Researcher: An arginine on a helix, with a valine beside it, marks our site on a helix-turn-helix domain-containing protein from Enterobacterales.

The target is: MVNNRSFVERFSIKINDIRVEKNLTIEQLADLASVHRTTIGLIIRNERSPSLQMAKQITDALGIHLSEIIAQIEVEIEIDKGID

The starting antibody Fv is: VH: EVQLQQSGAELVKPGASVKLSCTASGFPSRYHESHWVKQRPEKGLEWIGRIYPEDDYTKYDPKFQDKATITADTSSNTAYLQLSSLTSEDTAVYYCAGSYYSAMEYWGQGTTLTVSS VL: DIQMTQSPASLSASVGETVTITCRASGNVENYLAWYQQKQGKSPQLLVYNVNNLEDGVPSRFSGSGSGTQYSLKINSLQPEDFGSYYCQHYLKGYSTFGGGTKLEIK

Predicted starting complex, target first:
């Protein structure tokens, strides 16, 4: 069964799941990442795509490497398409 | 377990306003979007709008933009639907529903609103 | 504004039959499409999200398919509890619209 979520949507879900797990507010994540609170809100709702630099700032603030998030997403996409 | 408990039935006169409530339990509302959906007797479902309570970010169907106001109080895990300038066309059951990045996974029991002179 | 046109509006079928309900969008909904069941007097319940993913607890006789502007819900081997109303819904970019509904009645 194919999951039809886009790469960017999967990124938004993963970073927001980590934020929630760590009990961080949108404001707290914004402060840690040096990104505006409004922009964090739009990104986690998948209403704006982050720049590469902004994605790195967010993942660093969450204590995970951007490369790890990207790798997880790419594996998920391949599994959903039956490629592996 | 997630539950959405809606406020009780309302009987109101034309021209009045009403505020319906929806209280979530089982997870904080700040992590989920709250939706409101209208269903008139013997009719289908109409999406009114939604709110992301943590930052009060809202979107509405254009048909309801001048009729409905959606708010939330994260401290009480409650979302509200205010309807203004009520007419007989507003007589319906109103549902709240919750979502997390997708379709509406959780639904309240519905609140019946009757607008009658 | 993406409008959802659902067909048929009503459908009579017998237990054991297979039925298909369709939903056409006026624009591409990018697979952000769900199906709901509403039994008389009850709240709607999510059946399928993102075109073809069954919600937990939904029987495997339900299946969703489609892409772009054309989507379908198939119910294999109808059971007595499957009679009721069905709605499609898109949720593209934080907006939503429901289809007009399909009332599935026992023949």
């Amino acid at each position: 069964m194919v999951n039809n979520r886009s790469f960017v949507e999967r990124f938004s879900i993963k970073i927001n799941d980590i934020r929630v797990e760590k009990n961080l507010t949108i404001e707290q994540l914004a402060d840690l990442a040096s990104v505006h609170r409004t922009t964090i809100g739009l990104i986690i709702r998948n209403e704006r795509s982050p720049s590469l630099q902004m994605a790195k700032q967010i993942t660093d603030a969450l204590g995970i490497h951007l490369s790890e998030i990207i790798a997880q997403i790419e594996v998920e996409i391949e599994i959903d398409k039956g490629i592996d | 377990e997630v539950q959405l408990q809606q406020s009780g039935a309302e009987l109101v006169k034309p021209g009045a306003s009403v505020k319906l409530s929806c209280t979530a339990s089982g997870f904080p509302s700040r992590y989920h979007e709250s939706h409101w959906v209208k269903q008139r007797p013997e009719k289908g479902l109409e999406w009114i709008g939604r709110i992301y309570p943590e930052d009060d970010y809202t979107k509405y169907d254009p048909k309801f933009q001048d009729k409905a106001t959606i708010t939330a109080d994260t401290s009480s895990n409650t979302a509200y639907l205010q309807l203004s300038s009520l007419t007989s066309e507003d007589t319906a059951v109103y549902y709240c529903a919750g979502s997390y990045y997708s379709a509406m996974e959780y639904w309240g029991q519905g609140t019946t609103l009757t607008v009658s002179s | 504004d993406i409008q959802m046109t659902q067909s048929p509006a009503s459908l009579s079928a017998s237990v054991g039959e297979t039925v298909t309900i369709t939903c056409r969008a006026s624009g591409n909904v990018e697979n952000y499409l769900a199906w709901y069941q509403q039994k008389q007097g009850k709240s709607p319940q999510l059946l399928v999200y993102n075109v073809n993913n069954l919600e937990d607890g939904v029987p495997s006789r339900f299946s969703g398919s489609g892409s772009g502007t054309q989507y379908s819900l198939k119910i294999n081997s109808l059971q007595p509890e499957d009679f009721g109303s069905y709605y499609c819904q898109h949720y593209l970019k934080g907006y939503s619209t429901f289809g007009g509904g399909t009332k599935l009645e026992i023949k």

How do they meet?

Modeller: That arginine, Arg19, pairs with VH Glu54, amid other salt bridges and tyrosine contacts. Binder residues carry VH or VL, target residues have no prefix, and numbering is sequential along each chain. Every structure and outcome here is computed rather than measured.

Researcher: Does VH E54D give better predicted affinity than the starting design has?

Modeller: Yes, far better, making it the current lead. The shorter CDR-H2 acid keeps the Arg19 salt bridge and Ile26 contact, adding contact with Thr25 and a hydrogen bond to Ile26's backbone. It may let the binder settle closer, since VH Arg30 now reaches Thr25, and VH Tyr31 meets Arg19 and bonds to Leu24's backbone.

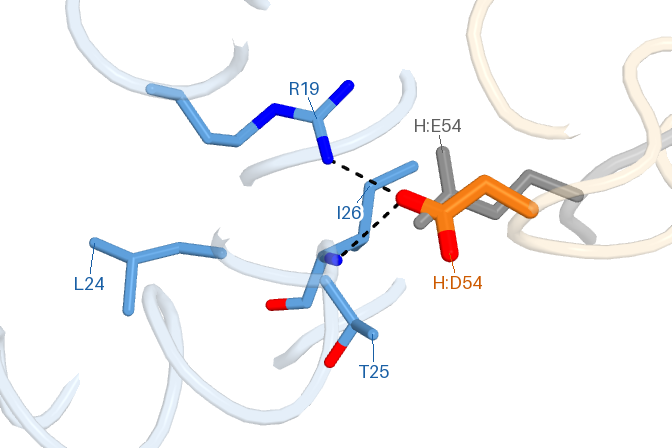
VH E54D, with the old side chain gray, the new one orange, and target Arg19, Leu24, Thr25 and Ile26 blue. Here and below, any dashes link polar atoms that lie close in one sampled model; a bond that most other predictions lack is treated as absent in the text.

Researcher: Does VH Y57D/S102D with VL N31Y reduce affinity?

Modeller: Yes, sharply, in the prediction. VH Tyr57 lies against Arg45 and bonds to Glu47, while the other two positions contribute little contact. Losing that ring may matter, but no reliable pose emerges to confirm it.

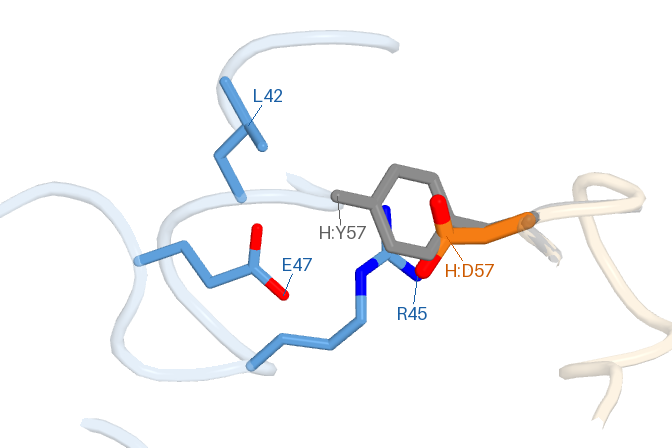
VH Y57D, overlaid on the earlier pose, beside target Leu42, Arg45 and Glu47.

Researcher: True or false: VH E33F/S102D with VL Y32K would cost binding.

Modeller: True, much predicted binding is lost. VH Phe33 gains contact with Arg45, VL Lys32 replaces a hydrogen bond to Glu9 with a salt bridge, and VH Asp102 pairs with Arg5 but approaches the like-charged Glu9. The recent gains at VH Arg30 and VH Tyr31 disappear, suggesting a shifted fit.

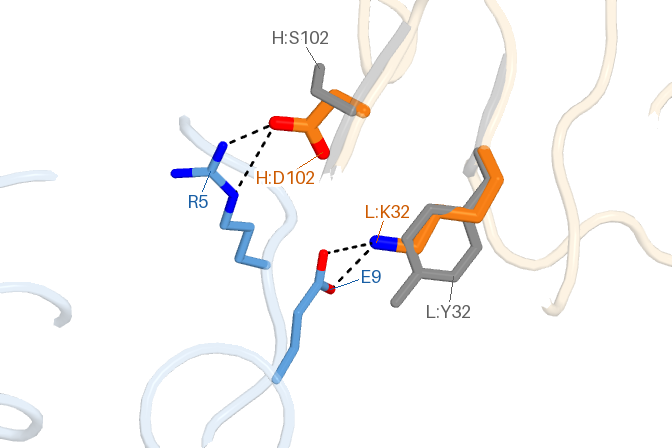
VL Y32K and VH S102D near target Arg5 and Glu9, with the old binder overlaid on the new pose.

Researcher: Does VH Y31H/Y100F with VL N52V weaken or strengthen binding?

Modeller: It greatly weakens modelled binding, leaving no dependable pose. In the current lead, VH Tyr31 bonds to Leu24's backbone, VH Tyr100 bonds to Asn16 and Asp17, and VL Asn52 touches Met1. Removing both tyrosine hydroxyls is a plausible cause.

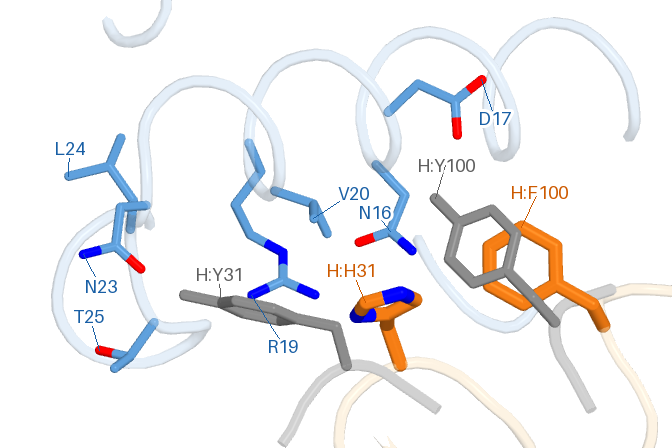
VH Y31H/Y100F with target Asn16, Asp17, Arg19, Val20 and Leu24.

Researcher: Suppose someone swaps in VH D55L/Y101G with VL N53D. Is that an upgrade?

Modeller: No, a large predicted downgrade, with the pose uncertain. Leucine cannot keep VH Asp55's salt bridge to Arg45, and glycine removes the CDR-H3 ring resting against Ile13, Asn16 and Ile44. VL Asn53 has no stable contact, so the VH mutations seem likelier causes.

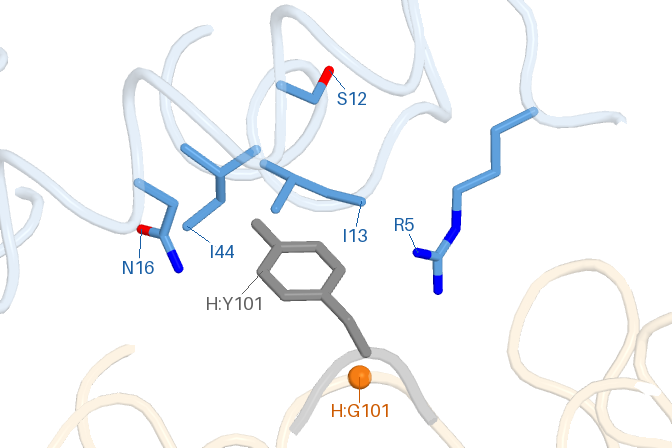
VH Y101G, overlaid on the earlier pose, near target Ile13, Asn16 and Ile44.

Researcher: Does VH R50E/D55S/Y100F give better affinity than the current lead has?

Modeller: No, far poorer computed affinity, and no trustworthy pose. It puts an acid near Glu47, removes the charge pairing with Arg45, and deletes the hydroxyl facing Asn16 and Asp17. Any of these could contribute.

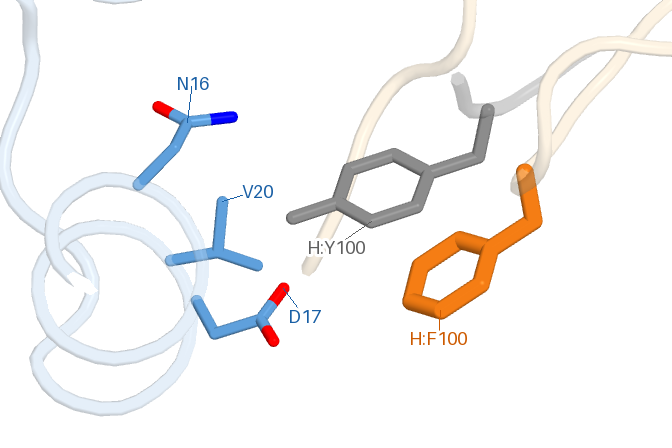
VH Y100F, overlaid on the earlier pose, near target Asn16, Asp17 and Val20.

Researcher: Does VH R30T alone reduce affinity?

Modeller: Yes, predicted affinity falls steeply. VH Arg30, in CDR-H1, rests against Thr25, and threonine may be too short to reach. That contact alone hardly explains why the variant has no convincing pose.

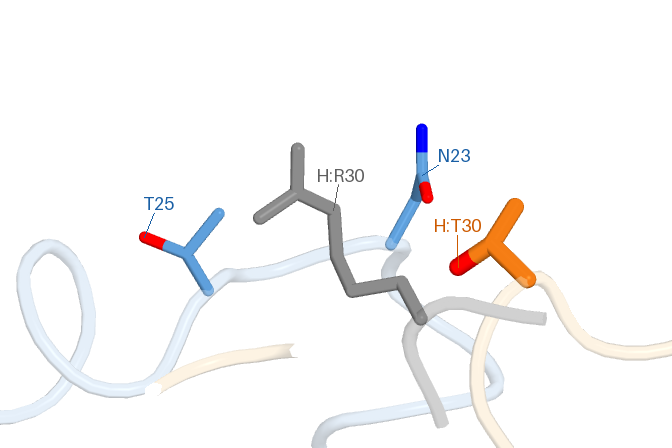
VH R30T, overlaid on the earlier pose, near target Asn23 and Thr25.

Researcher: True or false: VH Y101T would cost binding.

Modeller: True, the expected loss is large, and the pose is unresolved. The tyrosine covers Ile13, Asn16 and Ile44, hydrogen-bonding to Asn16 and Ile44's backbone. Threonine keeps a hydroxyl but probably lacks the reach and surface to do either job.

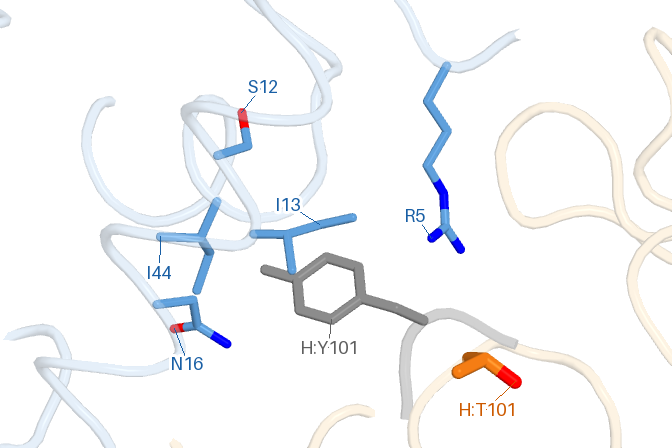
VH Y101T, overlaid on the earlier pose, near target Ile13, Asn16 and Ile44.

Researcher: Does VH Y31F/D55W with VL Y32D weaken or strengthen binding?

Modeller: It weakens predicted binding severely. Phenylalanine lacks the hydroxyl for Leu24's backbone, tryptophan replaces Arg45's acidic partner with bulk, and VL Asp32 could repel Glu9. With no reliable pose, these remain inferences.

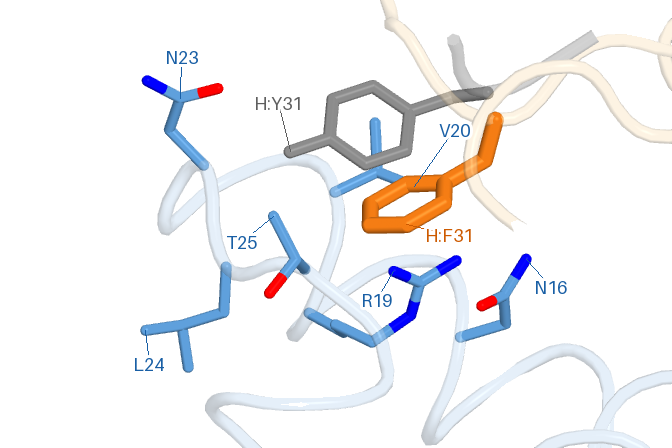
VH Y31F, overlaid on the earlier pose, near target Arg19, Val20 and Leu24.

Researcher: Suppose someone swaps in VH E33F with VL N31Y/Y32K. An upgrade?

Modeller: Yes, a predicted upgrade, and it becomes the current lead. VH Phe33 lies against Arg45, where glutamate made no lasting contact. In CDR-L1, VL Tyr31 covers Met1 and Asn4, where asparagine only grazed Asn4, and VL Lys32 pairs with Glu9 despite nearby Arg5. Round three had VH S102D in place of VL N31Y, so the shared mutations seem to depend on their company.

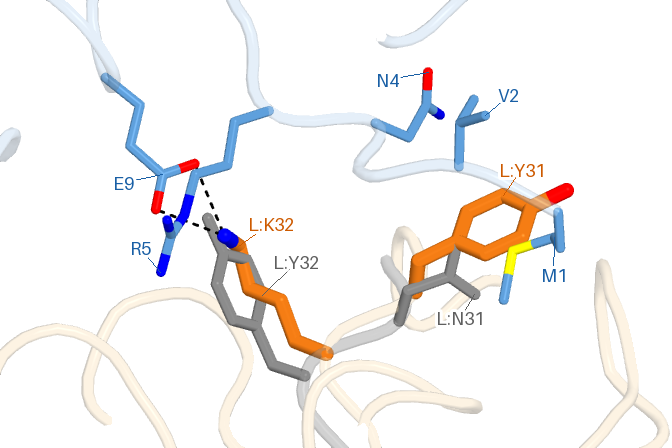
VL N31Y/Y32K with target Met1, Asn4, Arg5 and Glu9.

Researcher: Does VH S29L/S102D with VL E55A give better affinity than that?

Modeller: Yes, better modelled affinity, so all three carry forward. Only VH Asp102 contacts the target, forming a salt bridge with Arg5, which serine merely brushed, although Glu9 is close. VH Arg50 gains a bridge to Glu47, while VH Tyr100 loses its bond to Asn16 and VH Tyr101 its backbone bond to Arg5. VH S102D also appeared in two losing combinations, so it cannot take sole credit.

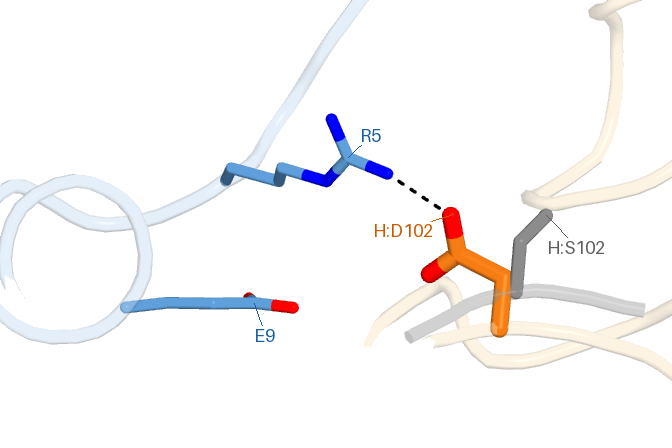
VH S102D with target Arg5 and Glu9.

Researcher: Does VH Y31H/Y57R with VL N53K reduce affinity?

Modeller: Yes, the computed drop is large, with no settled pose. VH Tyr31 now touches Arg19, Val20, Asn23 and Leu24, a stretch histidine may not span. Arginine replacing VH Tyr57 could repel Arg45, whereas VL Asn53 has only a glancing contact with Val2 to lose.

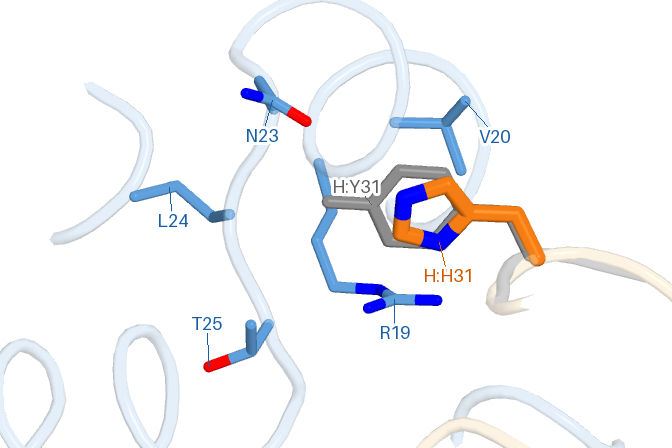
VH Y31H, overlaid on the earlier pose, near target Arg19, Val20, Asn23 and Leu24.

Researcher: True or false: VH D54Y would cost binding.

Modeller: True, predicted binding drops heavily, and no credible pose remains. Tyrosine gives up the charge that pairs with Arg19, and its ring probably crowds Thr25 and Ile26.

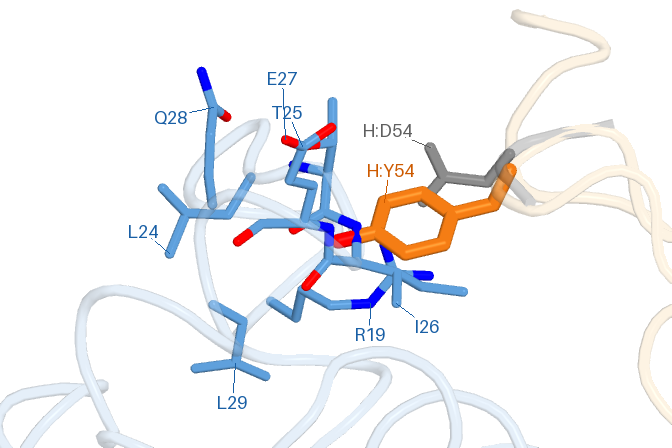
VH D54Y, overlaid on the earlier pose, near target Arg19, Thr25 and Ile26.

Researcher: Does VH D54F weaken or strengthen binding?

Modeller: It greatly weakens expected binding, again without a reliable pose. Phenylalanine's side chain can neither pair with Arg19 nor bond to Ile26's backbone. Since glutamate and tyrosine also trail aspartate, both charge and compactness appear important.

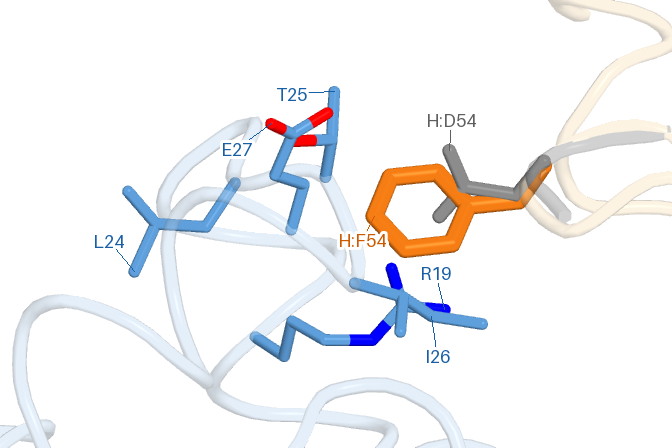
VH D54F, overlaid on the earlier pose, near target Arg19, Thr25 and Ile26.

Researcher: Suppose someone swaps in VH Y31L. Is that an upgrade?

Modeller: No, a major predicted downgrade. Leucine keeps only the Val20 contact, losing the hydrogen bonds to Asn23 and Leu24's backbone. VH Arg30 also leaves Thr25 and approaches the like-charged Arg19. CDR-H3 regains bonds to Asn16 and Ile44, apparently without compensating.

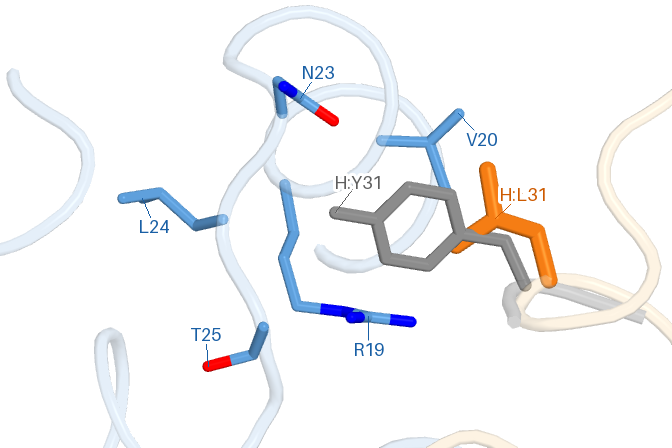
VH Y31L with target Arg19, Val20, Asn23 and Leu24.

Researcher: Does VL N52L give better affinity than the current lead has?

Modeller: No, predicted affinity is about equal, so it is not kept. The CDR-L2 asparagine skims Met1 and Val2, while leucine rests against Val2. Extra hydrophobic contact at this end of the target seems to add little.

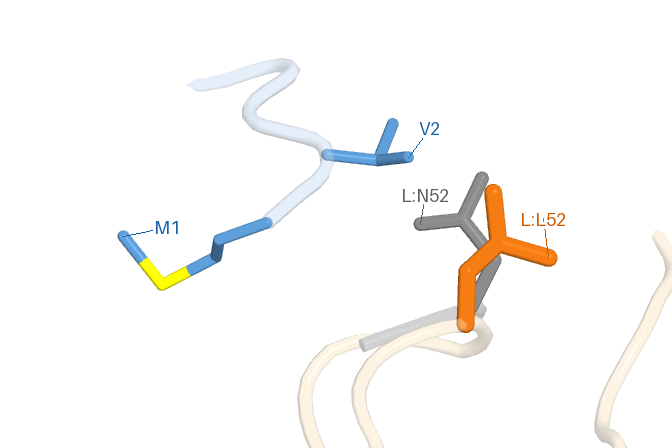
VL N52L with target Met1 and Val2.

Researcher: Does VH D55E/Y100W/Y101Q reduce affinity?

Modeller: Yes, modelled affinity falls a long way, and the pose is uncertain. The acid facing Arg45 lengthens, the hydroxyl bonding to Asp17 disappears, and the ring against Glu9 and Ile13 is lost. Their effects cannot be separated.

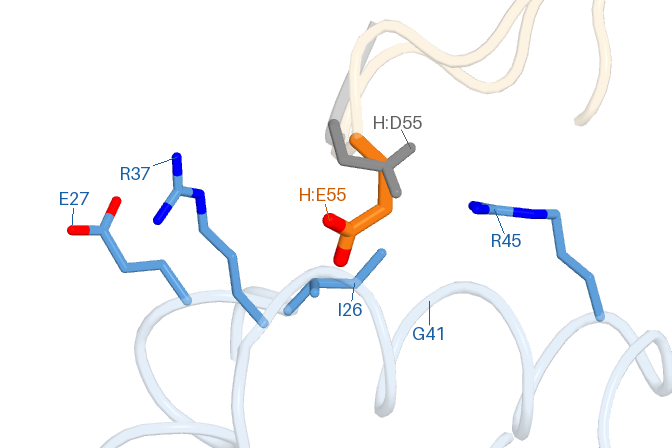
VH D55E, overlaid on the earlier pose, near target Ile26 and Arg45.

Researcher: Which design is best overall?

Modeller: The one from round eleven, carrying VH S29L/E33F/E54D/S102D and VL N31Y/Y32K/E55A. It is predicted to bind far better than the start, with a confidently modelled interface.

Its sequence is: VH: EVQLQQSGAELVKPGASVKLSCTASGFPLRYHFSHWVKQRPEKGLEWIGRIYPDDDYTKYDPKFQDKATITADTSSNTAYLQLSSLTSEDTAVYYCAGSYYDAMEYWGQGTTLTVSS VL: DIQMTQSPASLSASVGETVTITCRASGNVEYKLAWYQQKQGKSPQLLVYNVNNLADGVPSRFSGSGSGTQYSLKINSLQPEDFGSYYCQHYLKGYSTFGGGTKLEIK

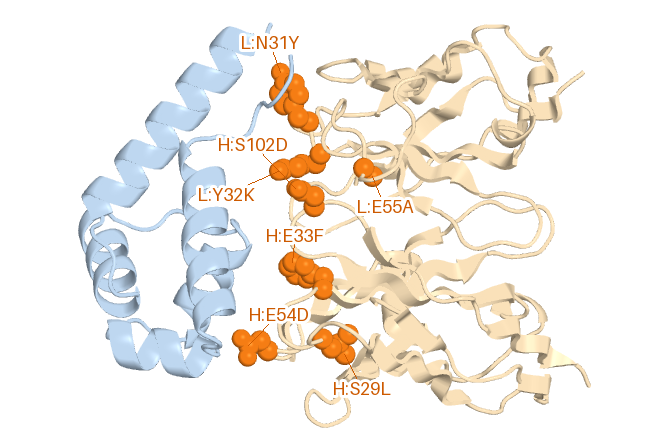
The final complex, with the target pale blue, the binder pale orange and the mutated side chains as orange spheres.

Researcher: What does this target want from a binder?

Modeller: The predictions most clearly favor a short acid, VH Asp54, against Arg19 and Ile26's backbone, and a ring with a hydroxyl, VH Tyr31, reaching Asn23 and Leu24. Single mutations also support the long VH Arg30 by Thr25 and the aromatic VH Tyr101 over Ile13.

Evidence from combinations is less direct. It favors surrounding Arg45 with VH Phe33, VH Asp55 and VH Tyr57, keeping VH Tyr100's hydroxyl for Asp17, and meeting Met1, Arg5 and Glu9 with VL Tyr31, VH Asp102 and VL Lys32, respectively.

The predictions argue against enlarging VH Asp54, shortening VH Arg30 or trading the interface tyrosines of VH for smaller side chains. New salt bridges seem worthwhile only while the contacts from Arg19 to Ile26 survive.